Researcher: The target is the HicB-like antitoxin of toxin-antitoxin system domain-containing protein from Treponema vincentii.

Target sequence: MRKMTYLAVFEPVGNGAYSIYFPNVLGCVSYGKNFQEAQAMAQEALELHIYGLEKDGDELPVENFSDIQVEAGDIVCAITIYPDVVKKQMDNRRVRTNCTIPYHLKRKAEAQGINFSQVLETALEELCS

Starting minibinder: DEEEYFEKEFEKFIKKFPELTPEEVKEVKKEMKRLFFVFGFEFEEAKIVAERYIERLKKKRNQ

Computed backbone of the complex, before any changes:
């Protein structure tokens, strides 16, 4: 299982909240109202950022764990993600799709207990294979 | 609507940083949009993050 680790810097910004950035993942930032939320938000931000880079075919940031500079009060954490798991989750998420079908077909299908979403998914899998 | 709100607030915010290049302004806006629309943070929270990002950009220029 492929994994990637990057350092996150949690900057205190008052009232127990943190601003988050990744020194080696440019543009990956987040925020949390407390440290526990900030850790969860850092994970999600990194996951989505890496997912976007790979989907677009962009180069991935180099994993570098040295030579970071931080201010007093900052917290540094190593954040590990599993990009193949994230990709599977993003590819399998359910999304709403609106469609219409003839009334007589809808009535017949409902009378038979047919699951419209499952039929659509199966048909699309065959057509897109 | 939220897009009109964001654009208005962003224009007020970014005027405080005339030293940023157009490319840097684009990056700040992109990150603030993600924070506000994708992650659902308040605009004030997105501002806090953006201000920290801008300060880091300024430090790199002075090195």
């Amino acid at each position: 299982m492929r994994k990637m680790t990057y350092l996150a810097v949690f900057e205190p910004v008052g009232n127990g909240a943190y601003s988050i950035y990744f020194p080696n993942v440019l543009g990956c930032v987040s925020y949390g109202k407390n440290f526990q939320e900030a850790q969860a938000m850092a994970q999600e931000a990194l996951e989505l950022h890496i997912y976007g880079l790979e989907k677009d075919g962009d180069e991935l940031p180099v994993e570098n764990f040295s030579d970071i500079q931080v201010e007093a009060g900052d917290i540094v954490c190593a954040i590990t993600i599993y990009p193949d798991v994230v990709k599977k989750q993003m590819d399998n998420r359910r999304v709403r799709t609106n469609c219409t079908i003839p009334y007589h077909l809808k009535r017949k299908a409902e009378a038979q207990g047919i699951n419209f979403s499952q039929v659509l998914e199966t048909a699309l899998e065959e057509l897109c294979s | 609507d939220e897009e009109e709100y964001f654009e208005k607030e962003f224009e007020k915010f970014i005027k405080k940083f005339p030293e940023l290049t157009p490319e840097e302004v684009k990056e700040v806006k992109k990150e603030m949009k993600r924070l506000f629309f994708v992650f659902g943070f308040e605009f004030e929270e997105a501002k806090i993050v953006a201000e920290r990002y801008i300060e880091r950009l300024k430090k790199k220029r002075n090195q």

Modeller: All structures and outcomes here are computed predictions, untested by experiment.

Researcher: What does E31S/R52K do? Binder E31, in helix 2, rests against target G27 and V29, while R52, in helix 3, forms a salt bridge with target E11.

Modeller: The variant scores above the start and becomes the running best. S31 only grazes G27 and V29, and K52 lies against target E11 and V13 without the salt bridge. Removing an acid beside nonpolar residues may help, but neither swap is isolated.

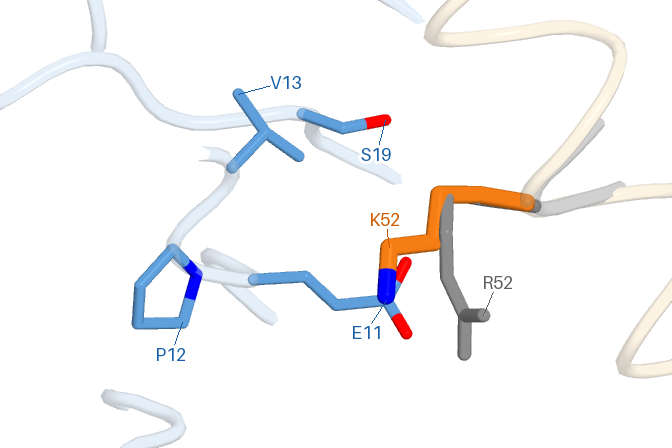
R52K near target E11, P12, V13 and S19, with the old side chain gray, the new one orange and target residues blue. The close-ups each come from a single predicted structure, whose polar contacts are dashed; some don't hold up in repeat predictions, and the text doesn't count them.

Researcher: And F41I/K47L? The binder's loop residue F41 touches target Y31 and M41; K47, in helix 3, has no lasting target contact.

Modeller: It is predicted to bind more tightly, so both swaps carry forward. I41 keeps the same partners, and L47 stays off the target. Binder F39, K52 and Y53 gain contacts with target M41, S19 and G27 respectively, suggesting a closer overall fit.

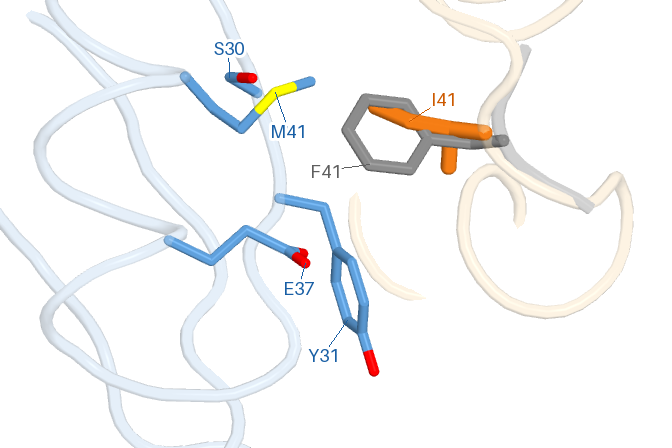
F41I beside target S30, Y31, E37 and M41.

Researcher: What about A46V/I54V, in the binder's helix 3? Neither old residue steadily touches the target.

Modeller: This outperforms the running best in silico and replaces it. Neither valine engages the target, so contacts don't explain the gain.

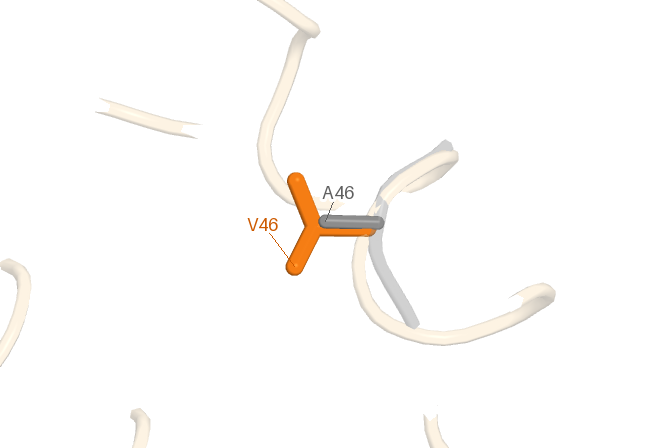
A46V, with no target residue close enough to draw.

Researcher: V38G/F39L changes the binder's helix 2. V38 brushes target L48, and F39 sits against the target's helical residues M41, E44, A45 and L48.

Modeller: It scores about level, leaving the running best unchanged. G38 still brushes L48, and L39 loses only M41. Binder R34 gains target H49, and binder V49 gains target S19. Leucine seems a workable hydrophobic substitute for the ring.

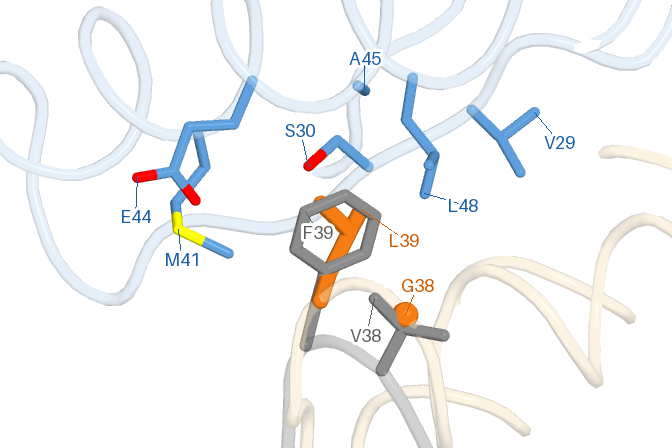
V38G/F39L with target V29, S30, M41, E44, A45 and L48.

Researcher: And K8R/E51K? These binder positions, in helices 1 and 3, lack stable target contacts.

Modeller: Predicted binding is essentially unchanged, and the swaps are dropped. Both new residues also stay clear of the target, which probably explains it.

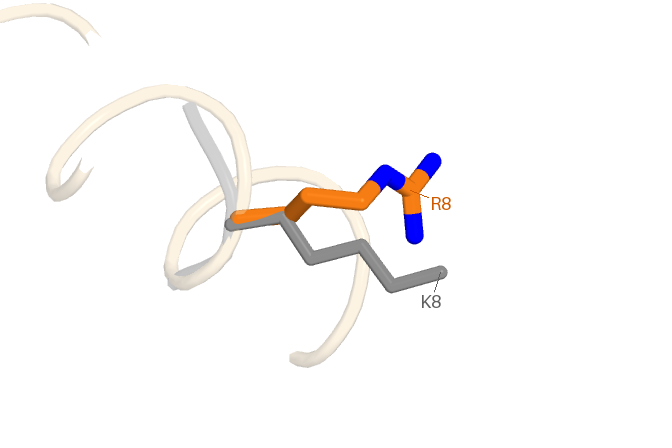
K8R, with no target residue near enough to show.

Researcher: How does F39Y/R56N fare? Binder F39 covers that helical patch; R56, in helix 3, makes a salt bridge with target E11 and leans on target Y21.

Modeller: It scores far below the running best. Y39 retains only target M41 and A45, N56 merely skims Y21, and binder R34 leaves target L48. The added hydroxyl may suit the patch poorly, and neutral asparagine cannot form the salt bridge; either could contribute.

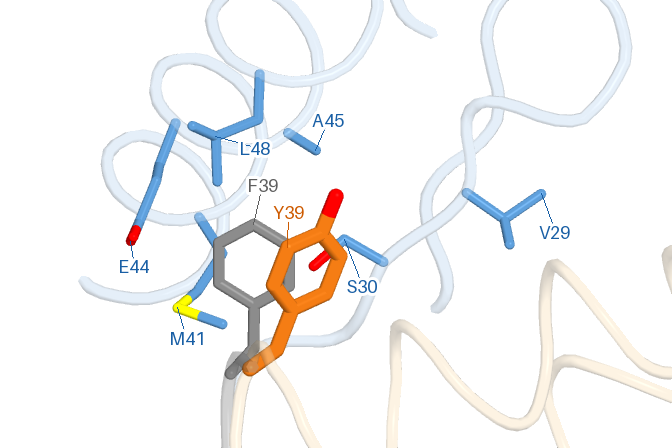
F39Y among target V29, S30, M41, E44, A45 and L48.

Researcher: What of F39L/L57I? Besides F39 on its patch, this changes binder L57, in helix 3, which lightly touches target L26.

Modeller: The result is roughly a tie in silico, so the running best stays. L39 contacts target E44 and A45, I57 has no steady partner, and binder K59 forms a salt bridge with target E71. Leucine again appears adequate despite covering less.

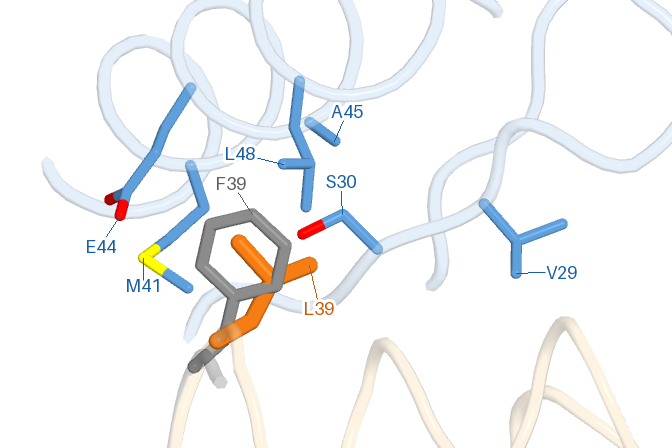
F39L facing target V29, S30, M41, E44, A45 and L48.

Researcher: And F39I/R56F, replacing the binder's ring on the helical patch and its arginine at target E11 and Y21?

Modeller: That is predicted to bind more weakly. I39 makes only glancing contacts, while F56 lies on target Y21, P23 and L26. Binder positions 52 and 56 both lose E11. Looser packing or the lost charge pairing may outweigh gains elsewhere, including a hydrogen bond from binder Y53 to the backbone of target G27.

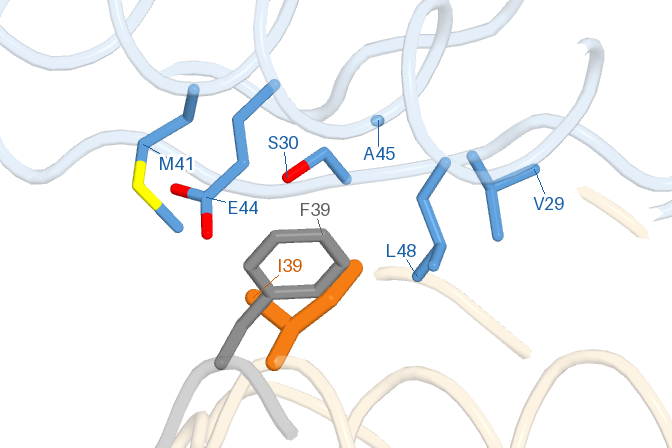
F39I with target V29, S30, M41, E44, A45 and L48.

Researcher: In R34Q/I41M, binder R34, in helix 2, starts against target L48, and binder I41 against target Y31 and M41. What happens?

Modeller: It underperforms in silico. Q34 keeps L48, but the new methionine holds only Y31, and binder L35 loses target S30. A flexible methionine may seat the loop less well, though losing arginine's charge could also matter.

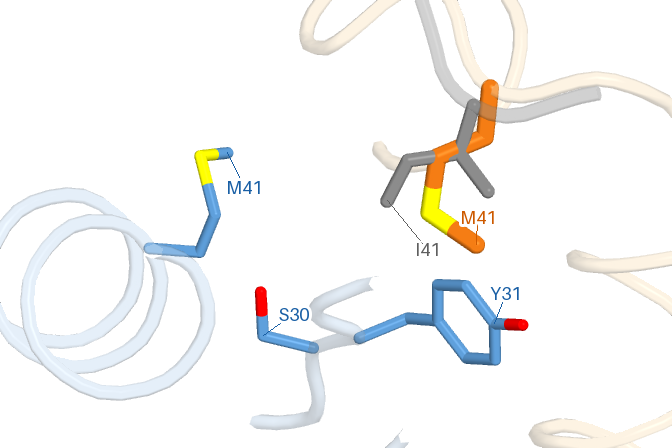
Binder I41M beside target S30, Y31 and M41.

Researcher: What about R34S/F39H? Both old binder residues touch target L48, with F39 also spanning target M41, E44 and A45.

Modeller: This scores below the running best. S34 has no steady contact, and H39 keeps just E44 and L48. Serine is probably too short to reach, and histidine may be too polar for this largely hydrophobic patch.

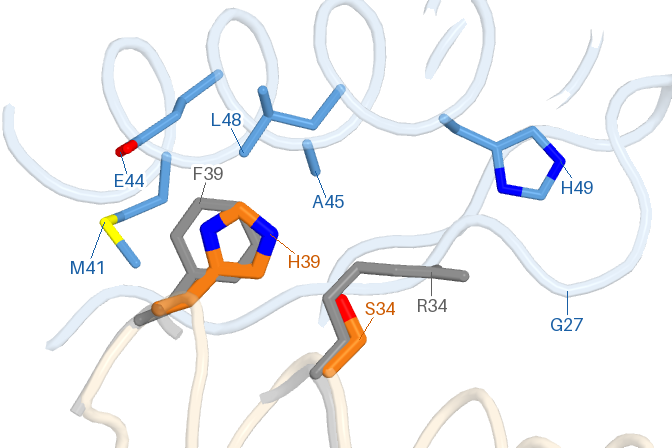
R34S/F39H near target G27, M41, E44, A45, L48 and H49.

Researcher: And S31P/I41F? In the running best, S31 hydrogen-bonds to the backbone of target G27, and I41 meets target Y31 and M41.

Modeller: It scores about the same and is not kept. P31 rests on G27 without the hydrogen bond, and F41 shares isoleucine's partners. Binder K52 loses target V13 and S19, while binder Y53 gains target V29 and K59 pairs with target E71. These shifts may offset each other, and they caution against crediting isoleucine alone for the earlier gain.

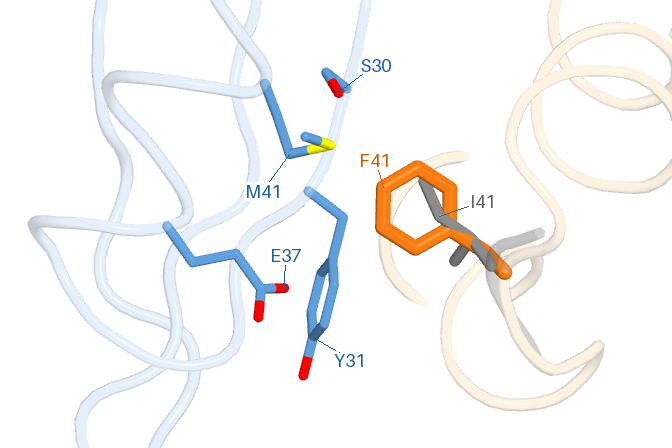
I41F alongside target S30, Y31, E37 and M41.

Researcher: How about L35Y/I48S? Binder L35, in helix 2, lies on target V29 and S30, and I48, in helix 3, on target V13, all strand residues.

Modeller: It underperforms by a wide margin in silico. The variant cannot be placed reliably on the target, so its contacts are unknown. Tyrosine might crowd the strand, or serine might give up useful hydrophobic contact.

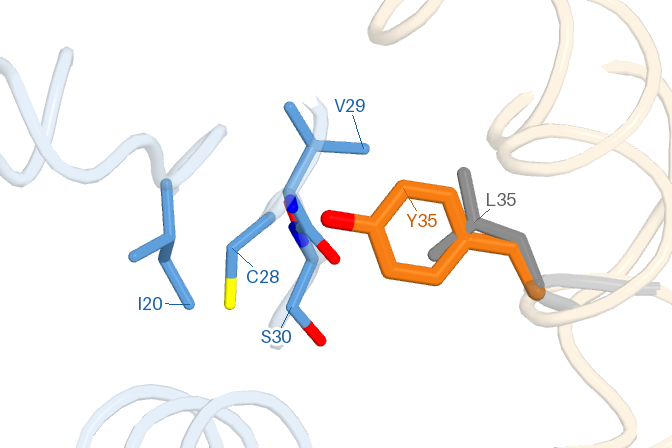
L35Y, with the variant laid onto the earlier design's pose, near target I20, C28, V29 and S30.

Researcher: What does S31V/F39L do? Binder S31 has its hydrogen bond to target G27, and F39 its helical patch.

Modeller: Predicted binding hardly moves, and the running best stands. V31 touches G27, and L39 touches target E44 and A45. Binder I41 gains target S30 as binder R34 loses target L48. The serine's hydrogen bond looks dispensable.

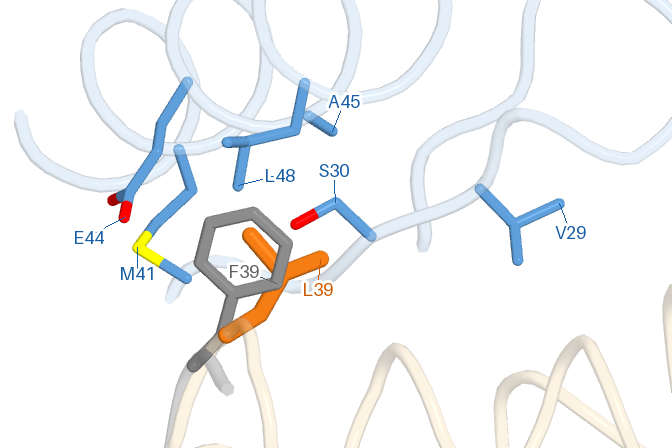
F39L amid target V29, S30, M41, E44, A45 and L48.

Researcher: And F39N/R56L, again starting from binder F39 on the target helix and R56 on target E11 and Y21?

Modeller: It is predicted to bind much more weakly. N39 retains only target M41, and L56 meets target Y21 and L26 without the salt bridge. Binder R34 trades target L48 for a hydrogen bond to the backbone of target V29. Such new contacts apparently cannot offset losing the ring and the charge together.

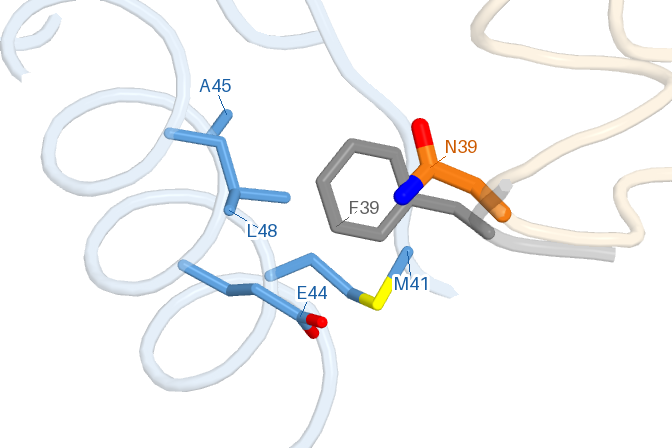
F39N near target M41, E44, A45 and L48.

Researcher: What about I48W/L57M? Binder I48 rests on target V13, and L57 just reaches target L26.

Modeller: The variant scores far below the running best. W48 contacts target V13 and S19, and M57 remains marginal. Binder K52 loses target E11, V13 and S19, suggesting that the bulky tryptophan displaces its neighbour on the helix.

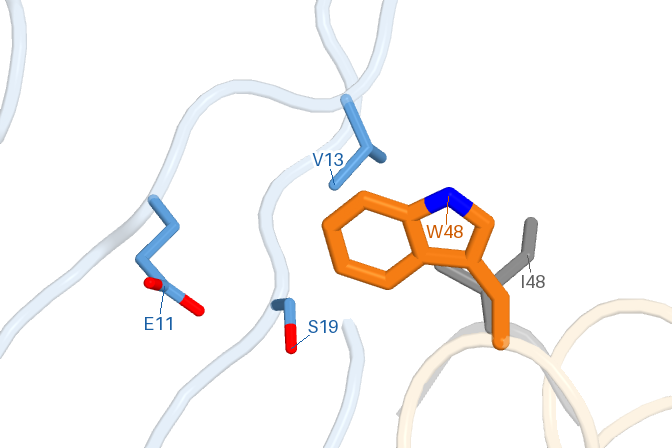
I48W beside target E11, V13 and S19.

Researcher: And E45A/I48V? In the binder's helix 3, E45 lies against target Y31 and I48 against target V13.

Modeller: It performs comparably in silico and is not adopted. Both smaller residues keep their partners, so the Y31 contact probably needs no charge, and valine seems sufficient for V13.

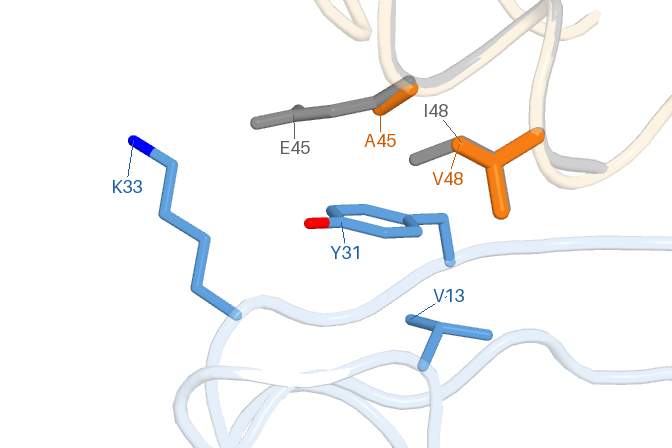
E45A/I48V with target V13, Y31 and K33.

Researcher: Which design is best overall?

Modeller: The one carrying E31S/F41I/A46V/K47L/R52K/I54V. It scores far above the start, with a confidently predicted interface.

Final sequence: DEEEYFEKEFEKFIKKFPELTPEEVKEVKKSMKRLFFVFGIEFEEVLIVAEKYVERLKKKRNQ

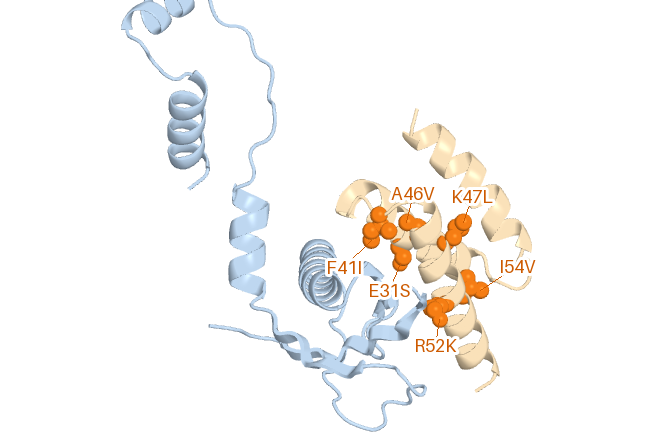
The whole final complex, with the target pale blue, the binder pale orange and side chains that differ from the start as orange spheres.

Researcher: What does this target want from a binder?

Modeller: The predictions favor hydrophobic coverage of its strands and nearby helix. That means phenylalanine or leucine at binder position 39 for the patch around target A45, leucine at 35 for target V29 and S30, and isoleucine or valine at 48 for target V13. Isoleucine or phenylalanine at binder position 41 covers target Y31, helped by binder V49. Near target E11, they favor binder R56 for the salt bridge, with room for K52 alongside. Binder position 31 accepts serine, proline or valine, and 45 accepts alanine.

They disfavor binders with tyrosine, histidine, asparagine or isoleucine at 39, tyrosine at 35, serine or tryptophan at 48, methionine at 41, or the arginine replaced at 34 or 56. Because the swaps come in pairs, each single-position preference remains an inference.